A helical minibinder against a Saprospira lipoprotein

We start with a 63-residue minibinder whose second and third helices lie against a lipoprotein from Saprospira. Whatever we say about binding is a prediction drawn from a modeled interface; neither structures nor outcomes are measured.

The target sequence is: MRIFIFLVLLLSLFACQKGQTVHSKWGQYSLQFPAPADSILQKDVEAYFYKSPDSIWEYQAACMQLSKEQQALSSDSLFEALLLGAALRLKPLSIQREEGPWPQKSKRYTLLGFDAAAVYELYRKEDKVYQLLIVNKQPQEVGPKEIEAFMGSFSLKEE

The starting binder is: MLEEILELLKELFSEEELELVEKVAEEFLKEVKDEEDEEEIEELLKAFLQLVYQYYQWMQGFD

In silico complex, binder last:
């Protein structure tokens, strides 16, 4: 009996180690995914994504290189264009807008719909925009625990 | 170039979706119209719509 208790305790300790820290090769950022993430590298976008096996949860992080013309947009206009793109895909019934962690250079959006809830967080630094997305398709809620674990782990290299 | 992005959006989005894009684009234009000349406003609108298109296309790859 006592050996089973030790094994359960040991398994519990290992079960508390969750997620994978991703160190972006192109975007100079890091953050923690709840599980190993896949990557896509395109001409102007480096992205990482994880979809749970049941497809209920999706986590995405991306760095997008802005064109010279796109860099001329104000941060508010830039973020609203990206939000429109997300809204066209996710088709939310409501969108809550709030300031992000970086005053004037980040925003957080909560998108609530019949089929999914999402939290979408955008950061602008120099000629790049960084995008973090959590989607939950059933039941349609992204809670503070998921937000803190993912978005709270986001870190840009200072140099 | 503006015509090119408009044609891509028309191929990609339904009439209902295009109405949303148009409404948001009109709000964008109100914010920049008083501060820029007409040529710069057109370039900003093109940049805005290109971002919408690029992001939507990218998001499709994750579905």

The binder's third helix follows the target's helical surface from Glu69 to Arg89 and reaches the neighboring strands with Tyr55, Trp58, Met59 and Phe62. Its second helix covers target Leu73, Leu84 and Leu88. Each round mutates the template, our best design so far.

When we apply F48W and Y56V in round one, contact with the target should strengthen. Binder Phe48 touches only target Ala81, whereas the larger tryptophan also reaches Leu73 and Ser77 and hydrogen-bonds to the Ser77 backbone, which phenylalanine cannot do. Binder Val56 gives up most of the tyrosine's packing against target Leu88 and Arg89. The tryptophan seems the likelier contributor, and both mutations enter the template.

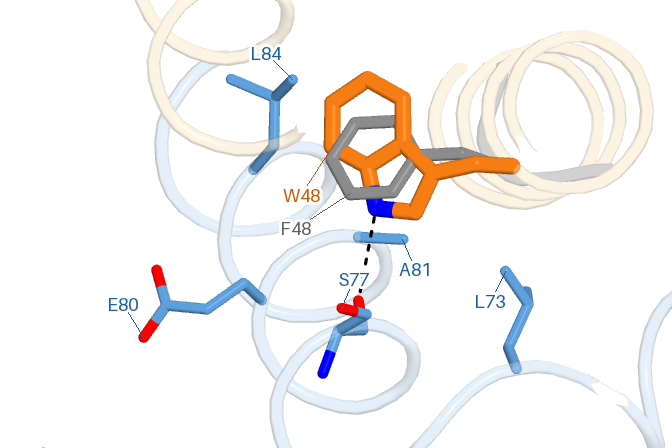
F48W near target Leu73, Ser77 and Ala81, with the old side chain gray, the new one orange and target residues blue. Throughout, dashed lines are the polar contacts of just the one model drawn; the text counts only contacts that most of the models share.

Round two brings F28L and F62I, which are predicted to reduce binding sharply. In the template, binder Phe28 rests on target Leu73 and Ser77, and binder Phe62 on target Ile40, Phe49 and Gln60. The variant has no reliable pose, so we cannot trace either loss. We keep the template.

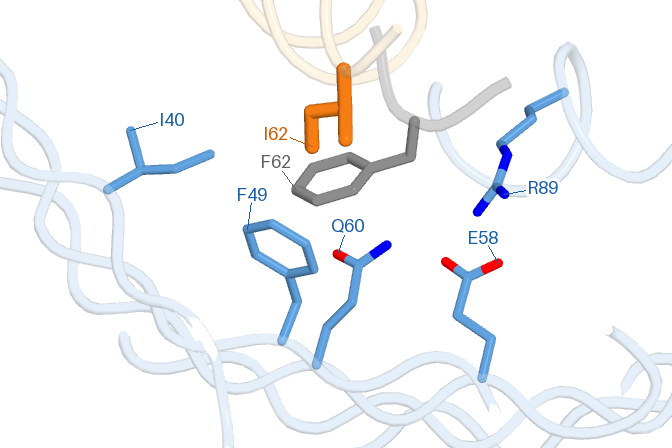
F62I, overlaid on the earlier pose, near target Ile40, Phe49 and Gln60.

Following Y55Q and Q60D in round three, predicted affinity is higher. At binder position 55, glutamine trades ring packing for hydrogen bonds to target Tyr120, Gln131 and the Leu82 backbone. Binder position 60, previously without a steady partner, now forms a salt bridge to target Arg89, while binder Asp63 loses its own. Either polar match could explain the gain, and both carry forward.

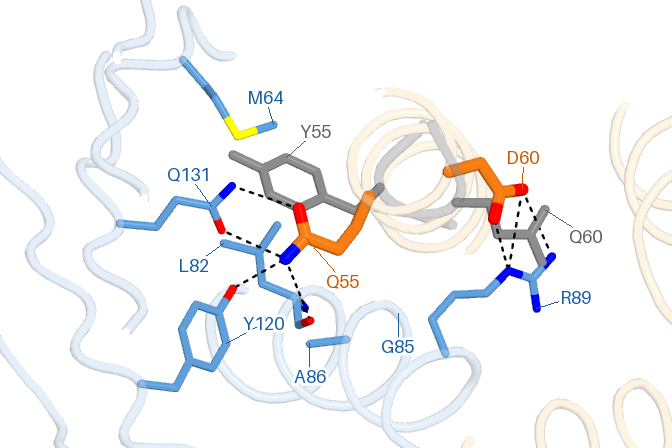
Y55Q and Q60D near target Leu82, Arg89, Tyr120 and Gln131.

For predicted binding, round four's E22K, A25V, M59Q and F62I are detrimental. Binder positions 22 and 25 make no steady target contact before or after. Binder Gln59 keeps target Arg89 and hydrogen-bonds to target Gln60, but loses Ala86, Leu90 and Leu133, while binder Ile62 leaves target Ile40 and Phe49. We cannot single out a cause, and the template stands.

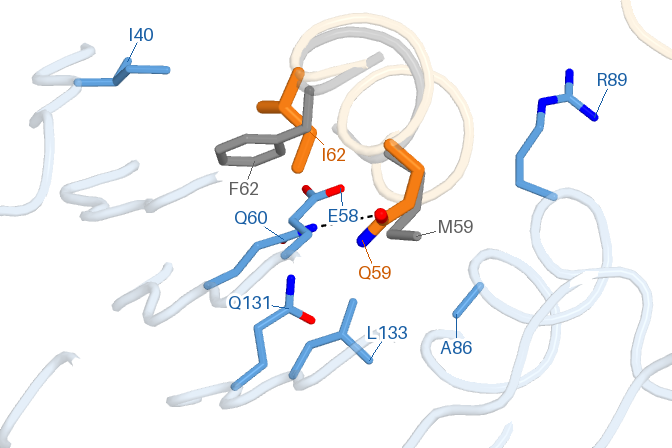
M59Q and F62I near target Ile40, Gln60, Arg89 and Leu133.

With F13I and F62I in round five, the interface should strengthen. Binder Ile13 leaves target Leu88 and just grazes Arg89, and binder Ile62 only brushes target Gln60. Elsewhere, binder Leu12 gains a backbone hydrogen bond to target Arg89, but the contacts hardly explain the improvement. This becomes the template, and its tolerance of F62I suggests that F28L was the trouble in round two.

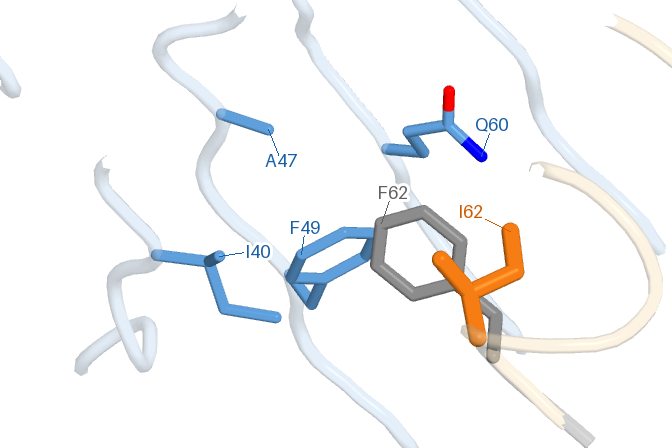
F62I near target Ile40, Phe49 and Gln60.

Round six combines I13V, E17R, L51G and Q55L, and should reduce binding greatly. No dependable pose emerges. Arginine replaces the binder glutamate that pairs with target Arg89 and Lys91, glycine removes the side chain covering target Leu78, Ala81 and Leu82, and leucine cannot supply Gln55's side-chain hydrogen bonds. Any of these could matter, and we keep none.

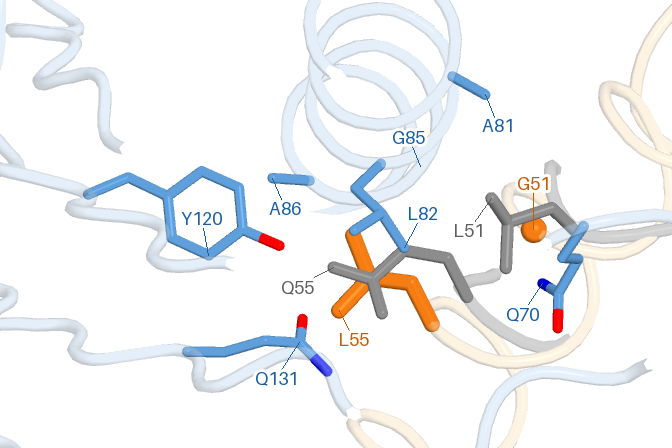
Q55L and L51G near target Ala81, Leu82, Tyr120 and Gln131.

After L12Y, Q50P, L51M and Q55G in round seven, computed affinity is far lower. Binder Tyr12 keeps the backbone bond to target Arg89, and binder Met51 still packs against target Leu78 and Leu82. Binder Gly55, however, loses the glutamine's hydrogen bonds. Proline and glycine also tend to destabilize helices, so the third helix may suffer. The template stays.

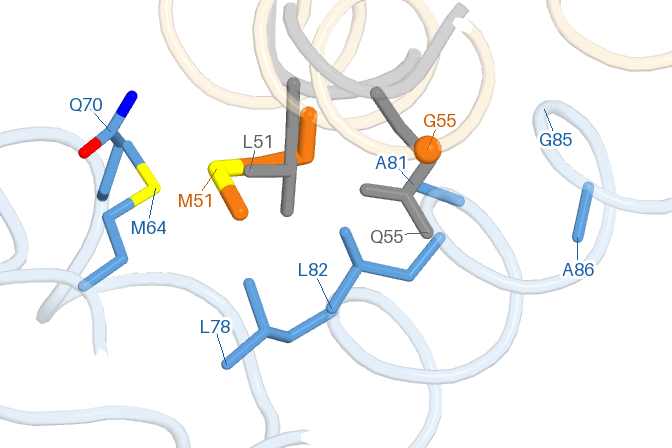
L51M and Q55G near target Met64, Leu78, Ala81 and Leu82.

As far as modeled binding goes, E17R, L44Q, Q55P and M59Q in round eight are highly detrimental. The pose shifts. Binder Arg17 loses the salt bridges to target Arg89 and Lys91, plausibly through like-charge repulsion, and binder Pro55 has no steady contact. The binder's Gln44 and Gln59 retain only glancing contacts where hydrophobic side chains had packed. We discard the variant.

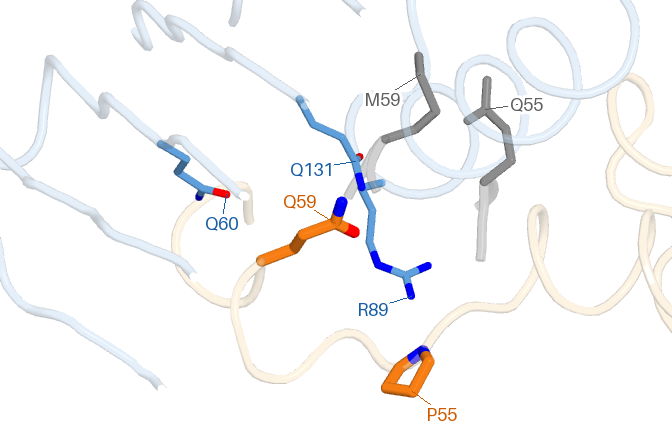
Q55P and M59Q near target Gln60, Arg89 and Gln131, with the old binder overlaid on the new pose.

When round nine applies Q50M and V52P, contact should weaken greatly. Binder position 50 still barely reaches target Gln70, and binder Pro52 sits on target Ala81 and Leu84 as valine did. These contacts do not explain the drop; more likely, proline, lacking a backbone NH, disrupts the helix. The template is unchanged.

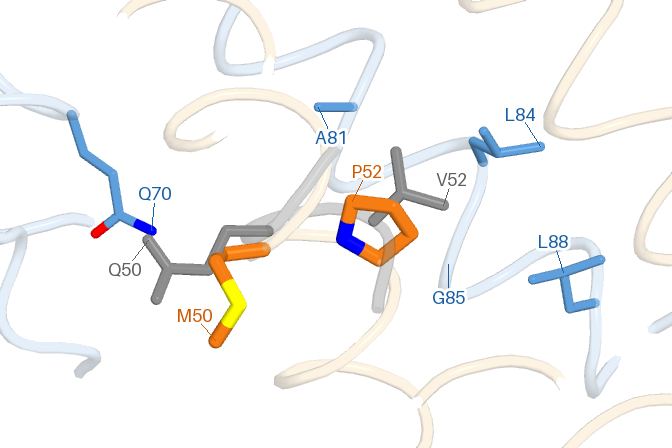
V52P and Q50M near target Gln70, Ala81 and Leu84.

In round ten, Q55K and V56E are expected to cut binding severely. Binder Lys55 merely packs against target Tyr120, without the glutamine's hydrogen bonds. Binder Glu56 loses valine's contact with target Gly85 and Leu88, a nonpolar patch that probably suits a charge poorly. Neither is retained.

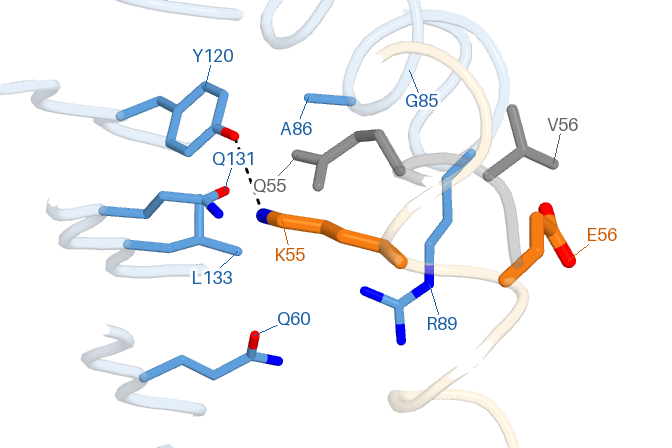
Q55K and V56E near target Gly85, Arg89, Tyr120 and Gln131.

Following E17L, F28Y, A47I and L51D in round eleven, predicted affinity is much lower. Without a trustworthy pose, we can only infer why. The binder loses an acid beside target Arg89 and Lys91 and gains one facing hydrophobic Leu78 and Leu82. It also adds bulk at positions 28 and 47, near target Leu73 and Gln70 respectively. We stay with the template.

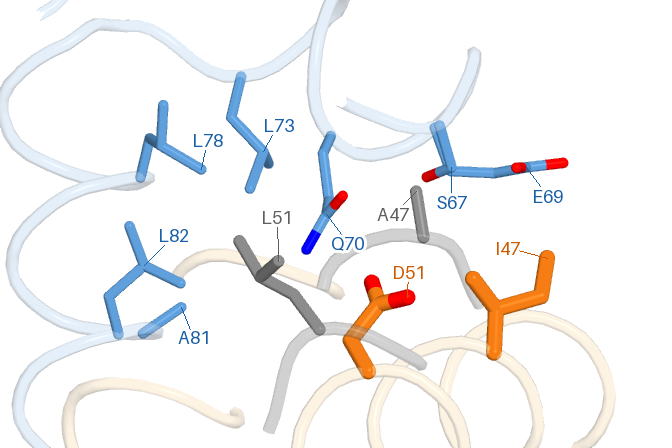
L51D and A47I near target Glu69, Gln70, Leu78 and Leu82.

Round twelve's I13P and F28E are strongly detrimental to predicted binding. Binder Pro13 packs against target Arg89, though the neighboring backbone bond disappears. Binder Glu28 abandons target Leu73 and Ser77, again suggesting that the phenylalanine is useful there. We set both aside.

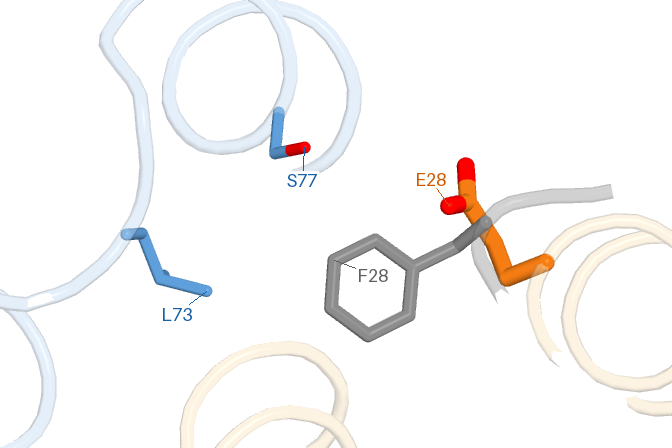
F28E near target Leu73 and Ser77.

With E17L, L20I, Q55K and V56I in round thirteen, contact should weaken. This time binder Lys55 does hydrogen-bond to target Tyr120 and Gln131, and binder Ile56 preserves valine's packing. But binder Leu17 cannot form the salt bridges, and binder Ile20 moves from target Leu84 to Pro92 and Ile95. Those losses may account for the result, and the template holds.

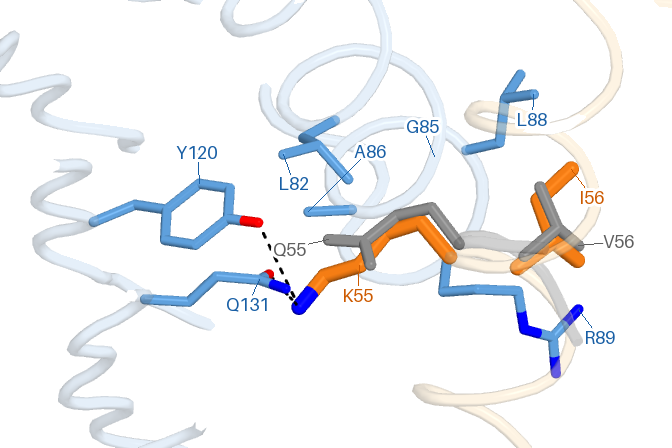
Q55K and V56I near target Gly85, Leu88, Tyr120 and Gln131.

What K30E and L44K do to predicted binding in round fourteen is essentially nothing. Binder position 30 stays off the interface. Binder Lys44 loses target Ala72 but still packs against Leu73, presumably through its hydrocarbon stem. We retain the template.

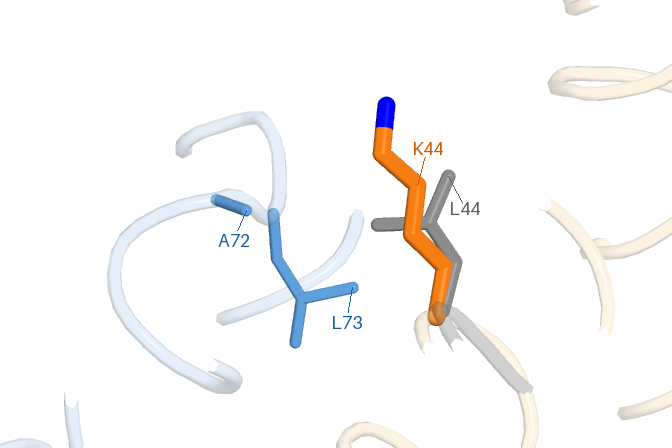
L44K near target Ala72 and Leu73.

After V56T and M59G in round fifteen, modeled affinity is far lower. Binder Thr56 keeps valine's contacts with target Gly85 and Leu88. Binder Gly59 gives up methionine's packing on target Ala86 and Leu90 and scarcely reaches Arg89, while binder Gln55 loses its bond to target Gln131. Glycine may loosen this end of the helix. Neither mutation carries forward.

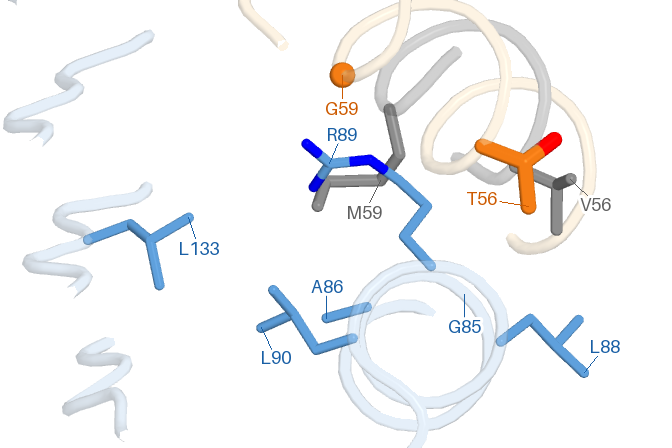
V56T and M59G near target Gly85, Leu88, Arg89 and Leu90.

For predicted binding, L8K, L12I, M59Q and D63N in round sixteen are beneficial. Binder position 8 stays clear of the target, and binder Ile12 preserves the backbone bond to target Arg89. Binder Gln59 packs only on that arginine, so methionine's wider contacts appear dispensable. Binder Asn63 removes a negative charge near target Glu58, which may relieve repulsion. All four enter the template.

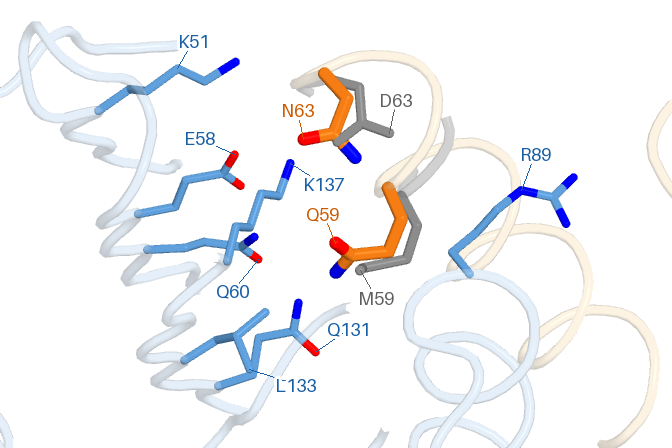
M59Q and D63N near target Lys51, Glu58, Arg89 and Lys137.

That design is our overall best, with a confidently modeled interface and far better predicted binding than the start. It carries L8K, L12I, F13I, F48W, Y55Q, Y56V, M59Q, Q60D, F62I and D63N.

Its sequence is: MLEEILEKLKEIISEEELELVEKVAEEFLKEVKDEEDEEEIEELLKAWLQLVYQQVQWQDGIN

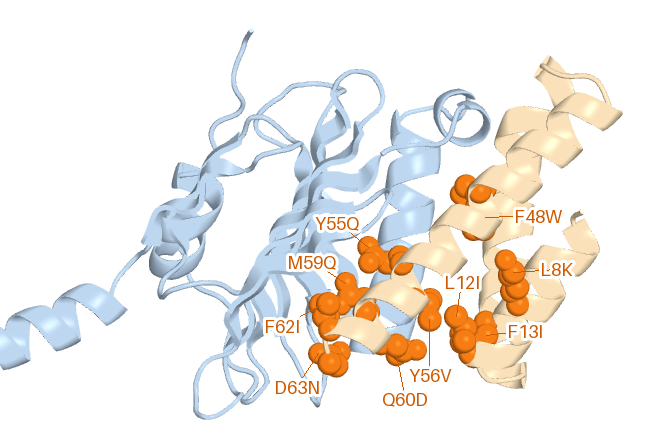
The final complex, with the target pale blue, the binder pale orange and side chains that differ from the start as orange spheres.

So what does this target want? Since the mutations come in groups, individual preferences remain inferences. The predictions favor hydrophobic coverage from target Leu73 to Leu88, supplied by binder Phe28, Trp48, Leu51, Val52 and Val56, with Leu20, Val21 and Val24 around target Leu84. Binder Trp48 adds a hydrogen bond, and binder Trp58 covers the adjoining strands.

They also favor specific polar partners: glutamine at binder position 55 for target Tyr120 and Gln131, glutamate at 17 for target Arg89 and Lys91, and aspartate at 60 for target Arg89. A neutral residue at binder position 63 may help beside target Glu58, while position 44 tolerates lysine and position 62 needs no aromatic ring. They argue against proline or glycine in the third helix, acids at binder positions 28, 51 or 56, and giving up the negative charge at 17.